# A nanobody against a clostridial sigma-70 region 4 protein

A helical tyrosine, flanked by a lysine and a second tyrosine, marks this site on an RNA polymerase sigma factor 70 region 4 type 2 domain-containing protein from Clostridia. All structures are computed, and every statement about binding comes from prediction rather than measurement.

Target sequence: MKSGLNIDNEIIFFAYKFAYRLCGNRKAAEKLVEFSIEGHYKHCQDNSLLLLKGIWQEFVKYYGFIEFQEGAEVQKILLSLPVQLRCGVILKDIFKYDYEQIAQVLSITPQEVQKIVAQGRRRVVASRKMLTEETIKG

Starting nanobody: QVQLQESGGGLVQAGGSLRLSCAASAATLSTYTVGWYRQAPGKERAAAAAASPDGSTRAADSVKGRFTISRDNAKNTVYLQMNSLKPEDTAVYYCAAWDVYSPYRAYWGQGTQVTVSS

Backbone model:
Amino acid sequence: MKSGLNIDNEIIFFAYKFAYRLCGNRKAAEKLVEFSIEGHYKHCQDNSLLLLKGIWQEFVKYYGFIEFQEGAEVQKILLSLPVQLRCGVILKDIFKYDYEQIAQVLSITPQEVQKIVAQGRRRVVASRKMLTEETIKG
Amino acid sequence: QVQLQESGGGLVQAGGSLRLSCAASAATLSTYTVGWYRQAPGKERAAAAAASPDGSTRAADSVKGRFTISRDNAKNTVYLQMNSLKPEDTAVYYCAAWDVYSPYRAYWGQGTQVTVSS
Repeated sequence: MKSGLNIDNEIIFFAYKFAYRLCGNRKAAEKLVEFSIEGHYKHCQDNSLLLLKGIWQEFVKYYGFIEFQEGAEVQKILLSLPVQLRCGVILKDIFKYDYEQIAQVLSITPQEVQKIVAQGRRRVVASRKMLTEETIKG
Repeated sequence: QVQLQESGGGLVQAGGSLRLSCAASAATLSTYTVGWYRQAPGKERAAAAAASPDGSTRAADSVKGRFTISRDNAKNTVYLQMNSLKPEDTAVYYCAAWDVYSPYRAYWGQGTQVTVSS
């Protein structure tokens, strides 16, 4: 929908970046974004955390149907993480959100976010040959 | 915490039907997506069908129209009705569940064998 003269393109691209990091599959990420924002676009355009929360909620309902894993070595290491740890590391270390913002996205407490991020980082370090340098720099 | 037990597998002729059951204990499935997965010999485990807590369902293209997933909350059980079975449906079928509000891990059953003879 382009009734807003492309004002939503940056929001859609932002949402896609997050969805792609979760899915590792371009088509799956595009569908995830479509499902997540189609019903909310007119009324939720200025709340990026609400958008990410919707993407996360739709993802967790059906993530077992994302069959293809693609991408660089960084993306492969992310896809090796349990999905909640994966999301926490993406939001904290790639998107640079603080624990309270991540807590809103994941619908958990900031203390639980801290644990999730710590656990995710430990698994990333265990696979560190390739991901640690790229994840920290990204 | 949730424990899953599959049943209903067995040997069936092509064109036949089977109904698999996935009974949960130790926790209710009210906030869980429950999915059925299958692994054919020499192949990776693949999703077959899933039901979310909000009542929506999804099925892989290879089983669409033949497999139907349903849940019975009173029995804390999820079913996979498999119709028009083909030899290529032969696999170990696993149920898995994950809490959509705390998807830290999936809980898996031990699997049940389905063999479709030609």

Numbering is sequential along each chain and follows no antibody scheme. All edits are in the nanobody, and each variant is built from and compared with the best design so far.

## 1. p.Val34Ile, p.Ser56Val, p.Trp98Phe

Val34 in CDR1 has no steady contact. Ser56 in CDR2 hydrogen-bonds to target Tyr62, while Trp98 in CDR3 bonds to the target's Val60 backbone and lies against Lys61, Tyr62 and Tyr63. Predicted binding is weaker, with no reliable pose. Losing the serine hydroxyl and indole NH may matter, but the edits cannot be separated.

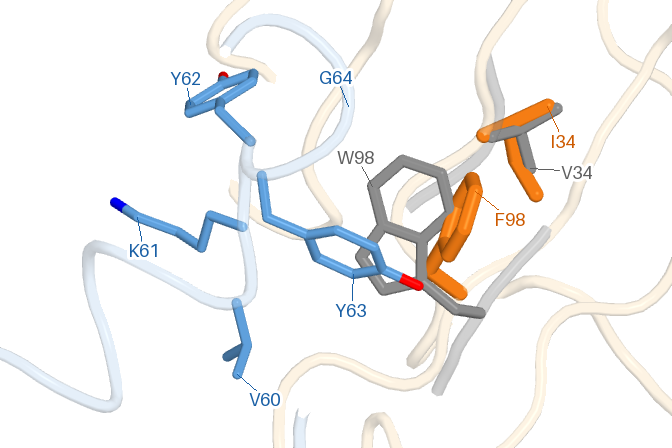
p.Trp98Phe and p.Val34Ile on the earlier pose near target Val60 to Gly64, with old side chains gray, new ones orange and target residues blue. Only one of the repeated predictions is pictured each time, with dashes for its possible hydrogen bonds; the text counts only contacts that most of the models share.

## 2. p.Arg58Trp

Arg58 in CDR2 forms a salt bridge with target Glu58 and rests on Tyr62 and Phe65. The edit is predicted to destabilize the complex, and the placement becomes uncertain. Tryptophan offers aromatic surface but probably cannot compensate for the missing charge.

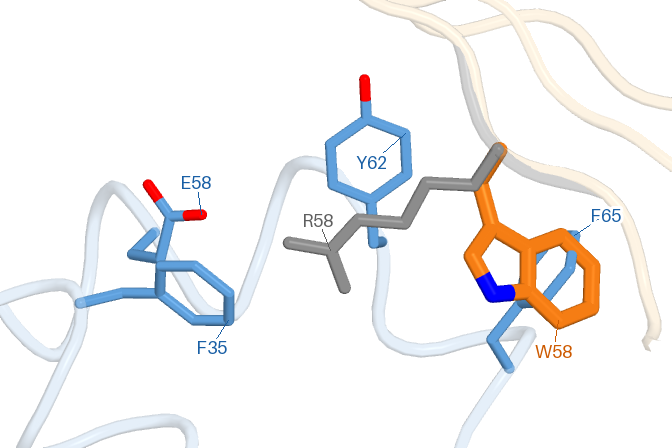
p.Arg58Trp on the earlier pose, with target Phe35, Glu58, Tyr62 and Phe65.

## 3. p.Thr33Val, p.Arg58Tyr, p.Tyr104Thr

Thr33 in CDR1 touches target Lys61 and hydrogen-bonds to its backbone, Arg58 pairs with target Glu58, and Tyr104 in CDR3 contacts target Leu85. Predicted affinity decreases, and no convincing pose emerges. The new side chains cannot supply that hydrogen bond or salt bridge, and either loss could contribute.

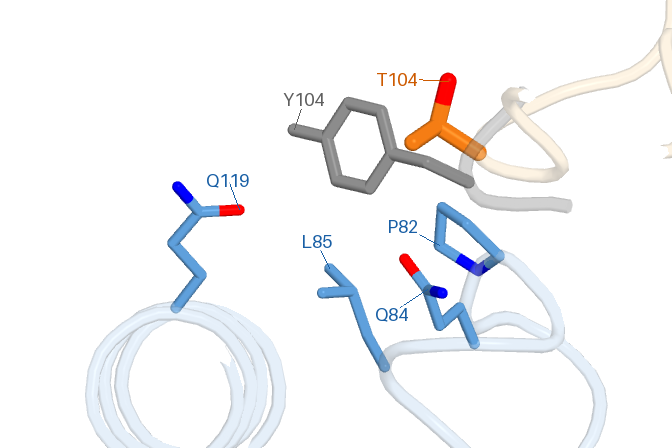
p.Tyr104Thr with target Pro82, Gln84, Leu85 and Gln119.

## 4. p.Asp99Asn, p.Val100Met, p.Arg105Ile

Of these CDR3 residues, only Val100 steadily touches the target, at Lys61. Predicted binding is much stronger, and this variant becomes the best design so far.

The pose shifts. Met100 reaches target Trp56, Val60 and Gln84 and pairs backbone to backbone with Val83 and Gln84. The Asn99 backbone bonds to target Tyr63, Ile105 meets target Gly64 and Phe68, and the nanobody's Ser102 gains backbone bonds to target Tyr63 and Val83. Removing two charges and lengthening a hydrophobic side chain may let the loop settle against this largely uncharged surface, though no single edit can take the credit.

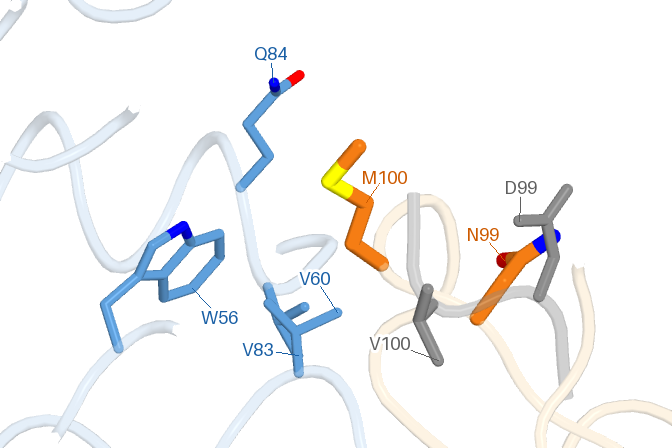
p.Val100Met and p.Asp99Asn, with the old binder laid onto the new pose, beside target Trp56, Val60, Val83 and Gln84.

## 5. p.Asn99Leu

Asn99 bonds through its backbone to target Tyr63. Replacing it is predicted to be strongly deleterious. Leucine only grazes target Val60 and Tyr63, and neighboring Met100 loses its backbone pairing with target Val83 and Gln84. Asparagine may support a loop shape that leucine does not.

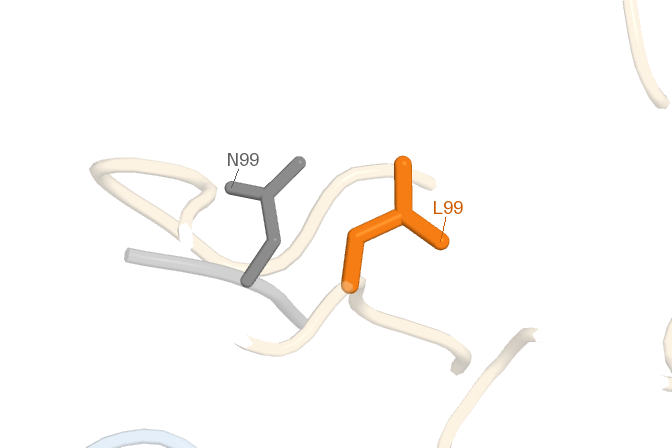
p.Asn99Leu, with no target residue close enough to be drawn.

## 6. p.Ser52Ala

Ser52 in CDR2 sits against target Lys61 and Tyr62, without the hydrogen bond to Tyr62 it had at the start. Predicted affinity increases greatly, and the edit is carried forward. Alanine keeps both contacts, and Trp98 regains its bond to the target's Val60 backbone. Shedding a poorly satisfied hydroxyl may help, although the contacts scarcely explain so large a gain.

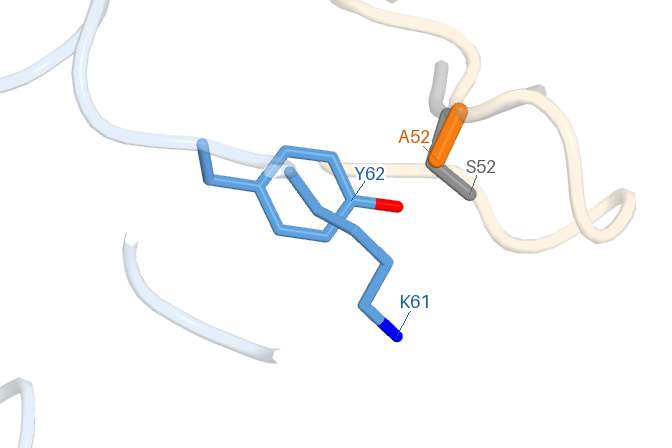
p.Ser52Ala with target Lys61 and Tyr62.

## 7. p.Arg58Tyr

Arg58 now touches target Phe35 as well as Tyr62 and Phe65, and still pairs with Glu58. With tyrosine there, predicted binding is weaker. The ring keeps target Tyr62 and Phe65 but loses Phe35 and the salt bridge, and the nanobody's Ser56 and Thr57 lose their backbone bonds to Tyr62. Arginine's charge and reach likely hold CDR2 in position.

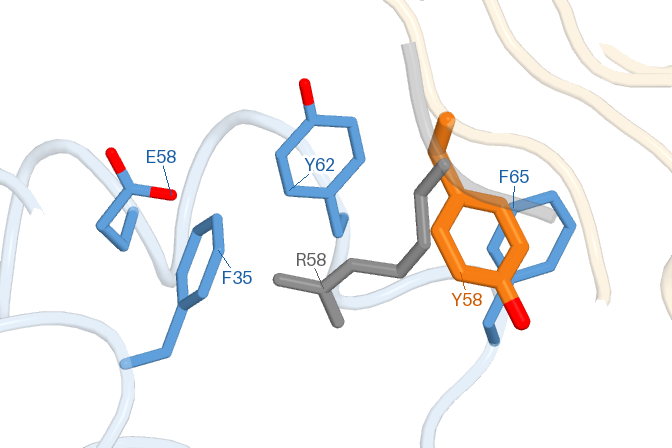
p.Arg58Tyr with target Phe35, Glu58, Tyr62 and Phe65.

## 8. p.Thr33Ala, p.Asn99Phe, p.Ser102Arg

Thr33 bonds to the target's Lys61 backbone, while the backbones of Asn99 and Ser102 bond to target Tyr63 and Val83, respectively. The combination is predicted to destabilize the complex severely and yields no dependable pose. Phenylalanine may share leucine's problem at position 99, but the lost threonine hydroxyl and bulky arginine are also suspects.

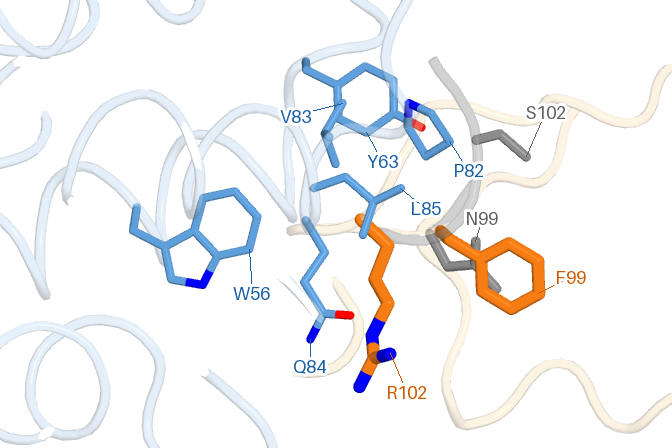
p.Ser102Arg and p.Asn99Phe on the earlier pose, with target Trp56, Tyr63 and Pro82 to Leu85.

## 9. p.Met100Phe, p.Pro103Glu, p.Tyr104Asn

Met100 spans target Trp56, Val60 and Gln84. Pro103 rests on target Ser80 and Pro82, with a backbone bond to Arg86. Tyr104 lies against target Tyr63 and Phe68 and bonds to the Gly64 and Ile66 backbones. Predicted affinity decreases sharply.

Phe100 retains only target Val60, Glu103 touches target Pro82 and bonds to Val83, and Asn104 keeps just a backbone bond to target Tyr63. New framework contacts with target Phe68 apparently cannot offset the poorer CDR3 fit.

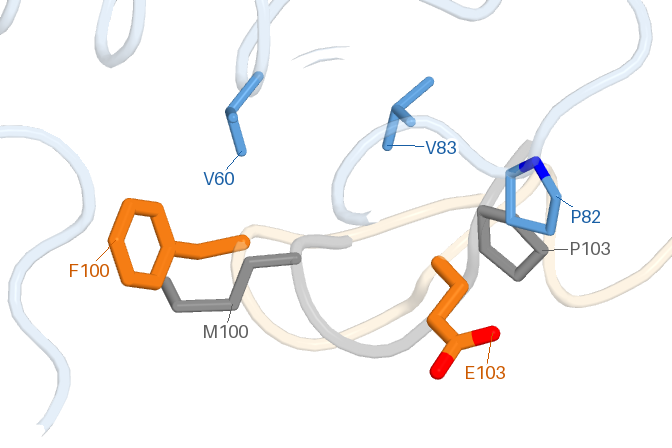
p.Met100Phe and p.Pro103Glu, with the old binder laid onto the new pose, beside target Val60, Pro82 and Val83.

## 10. p.Ala52Lys, p.Tyr101Arg, p.Pro103Leu

Ala52 contacts target Lys61 and Tyr62, Tyr101 in CDR3 brushes target Pro82 and Gln84, and Pro103 engages target Ser80, Pro82 and Arg86. Predicted binding is far weaker, leaving the pose unresolved. Lysine may crowd and repel target Lys61, and losing proline could loosen CDR3.

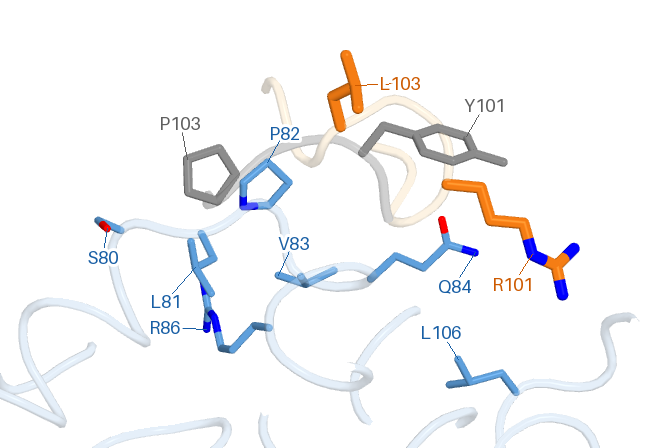
p.Pro103Leu and p.Tyr101Arg on the earlier pose, with target Ser80 to Gln84, Arg86 and Leu106.

## 11. p.Ala50Val, p.Thr57Trp, p.Tyr104Phe

In CDR2, Ala50 touches target Tyr62 and Phe65, and the Thr57 backbone bonds to Tyr62. Tyr104's hydroxyl bonds to the target's Gly64 and Ile66 backbones. These edits are predicted to be highly deleterious, and no trustworthy placement results. Extra bulk in CDR2, the missing hydroxyl or both could be responsible.

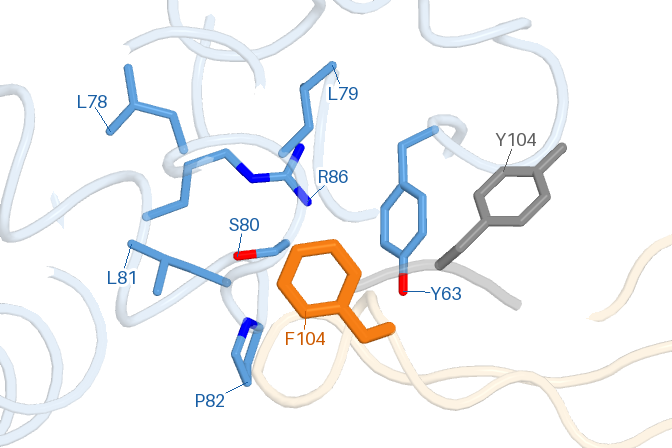
p.Tyr104Phe on the earlier pose, with target Tyr63, Leu78 to Pro82 and Arg86.

## 12. p.Ser56Trp, p.Arg58Gln, p.Trp98Gln

Ser56 bonds to target Tyr62, and Arg58 pairs with target Glu58. Trp98 covers target Tyr62 to Gly64 and bonds to the Val60 and Lys61 backbones. Predicted affinity decreases steeply, with no credible pose. Giving up a hydroxyl, a charge and an indole together probably removes too much of the hold on this helix.

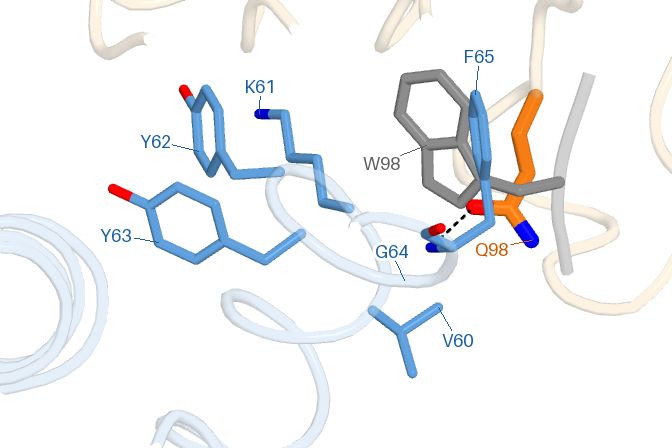
p.Trp98Gln with target Val60 to Phe65.

## 13. p.Ile105Thr

Ile105 now contacts only target Gly64. The edit is predicted to destabilize the complex markedly. Threonine makes no lasting contact, and the backbone bonds from Met100 and Ser102 to the target's Val83–Gln84 segment disappear. Isoleucine's hydrophobic bulk may brace the whole loop, which would explain why such a modest contact matters.

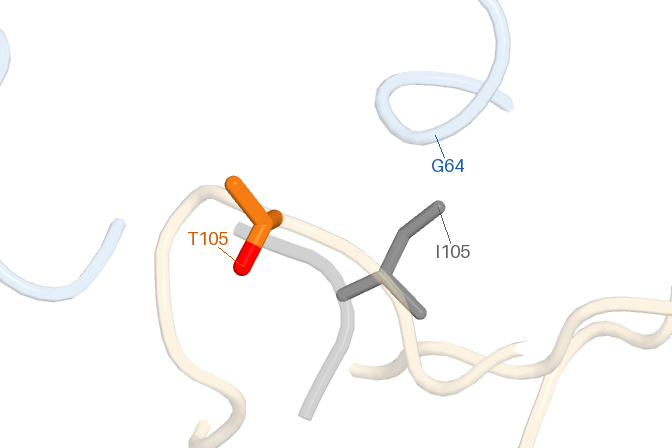
p.Ile105Thr with target Gly64.

## 14. p.Ser56Gly, p.Tyr101Trp, p.Ser102Asp

Ser56 bonds to target Tyr62 through both backbone and side chain, Tyr101 skims target Pro82 and Gln84, and Ser102 pairs with the target's Val83 backbone. Predicted binding is much weaker.

Gly56 keeps only the backbone bond, Trp101 finds no steady partner, and Asp102 bonds to target Tyr63 instead of Val83. Met100 also loses target Trp56 and its backbone pairing, suggesting a displaced CDR3 tip.

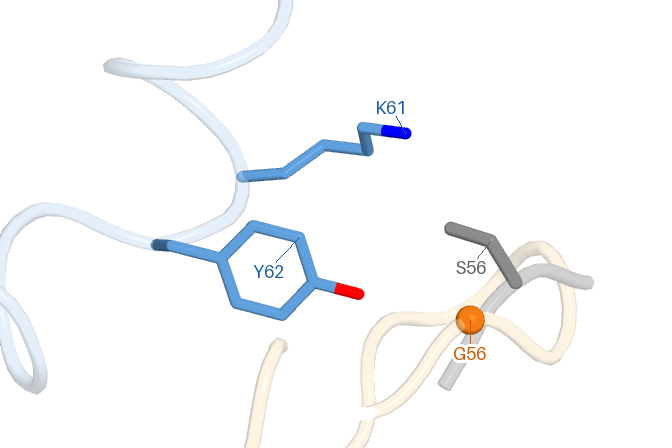
p.Ser56Gly with target Lys61 and Tyr62.

## 15. p.Tyr104Ile

Tyr104 lies against target Tyr63 and Phe68 and hydrogen-bonds to Tyr63, Gly64 and Ile66. Predicted affinity decreases. Isoleucine makes only glancing contact with target Tyr63, although Pro103 picks up target Leu81. This position probably needs tyrosine's combination of ring and hydroxyl.

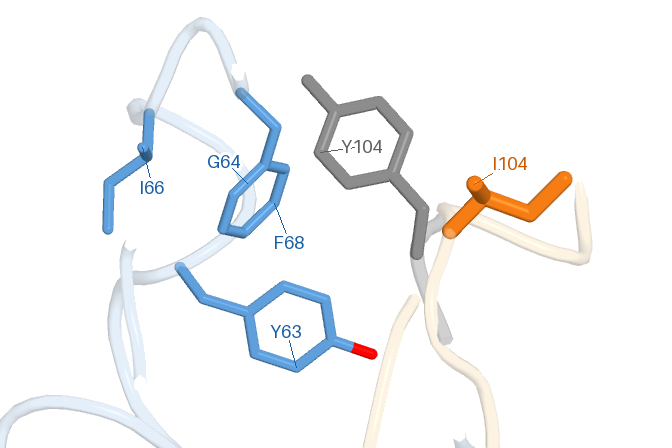
p.Tyr104Ile with target Tyr63, Gly64, Ile66 and Phe68.

## What the target favors

The best design overall is variant 6, carrying p.Ser52Ala, p.Asp99Asn, p.Val100Met and p.Arg105Ile. Its interface is modelled with confidence, and its predicted binding is far stronger than the starting nanobody's.

Final nanobody: QVQLQESGGGLVQAGGSLRLSCAASAATLSTYTVGWYRQAPGKERAAAAAAAPDGSTRAADSVKGRFTISRDNAKNTVYLQMNSLKPEDTAVYYCAAWNMYSPYIAYWGQGTQVTVSS

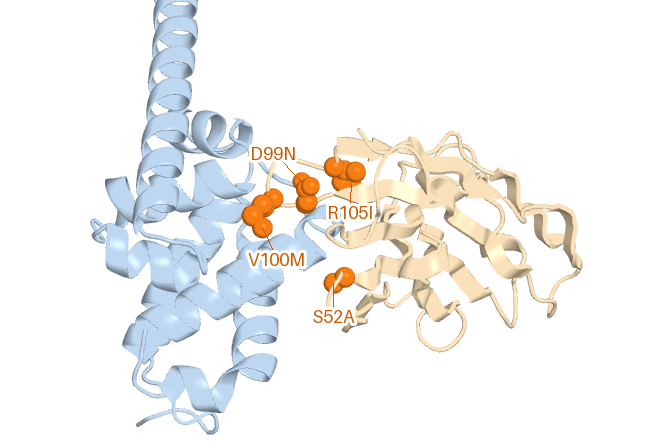
The final complex, with the target pale blue, the nanobody pale orange and side chains that differ from the start as orange spheres.

Around target Lys61, Tyr62 and Phe65, the predictions favor small nanobody side chains, notably Ala52, and Arg58 reaching target Glu58. The model also uses nanobody Asp54 to pair with target Lys61, and Thr33, Ser56 and Trp98 for hydrogen bonds, though none of these is tested alone.

Across target Tyr63 to Phe68 and Ser80 to Arg86, they favor an uncharged CDR3 tip that pairs with the target's Val83–Gln84 backbone. Single edits support the nanobody's polar Asn99, aromatic Tyr104 and hydrophobic Ile105. Flexible Met100 and rigid Pro103 are supported only by combined edits.

The predictions argue against aromatics at nanobody position 58, leucine at 99, isoleucine at 104 and threonine at 105. Less certainly, they disfavor extra bulk in CDR2 and new charges at the CDR3 tip.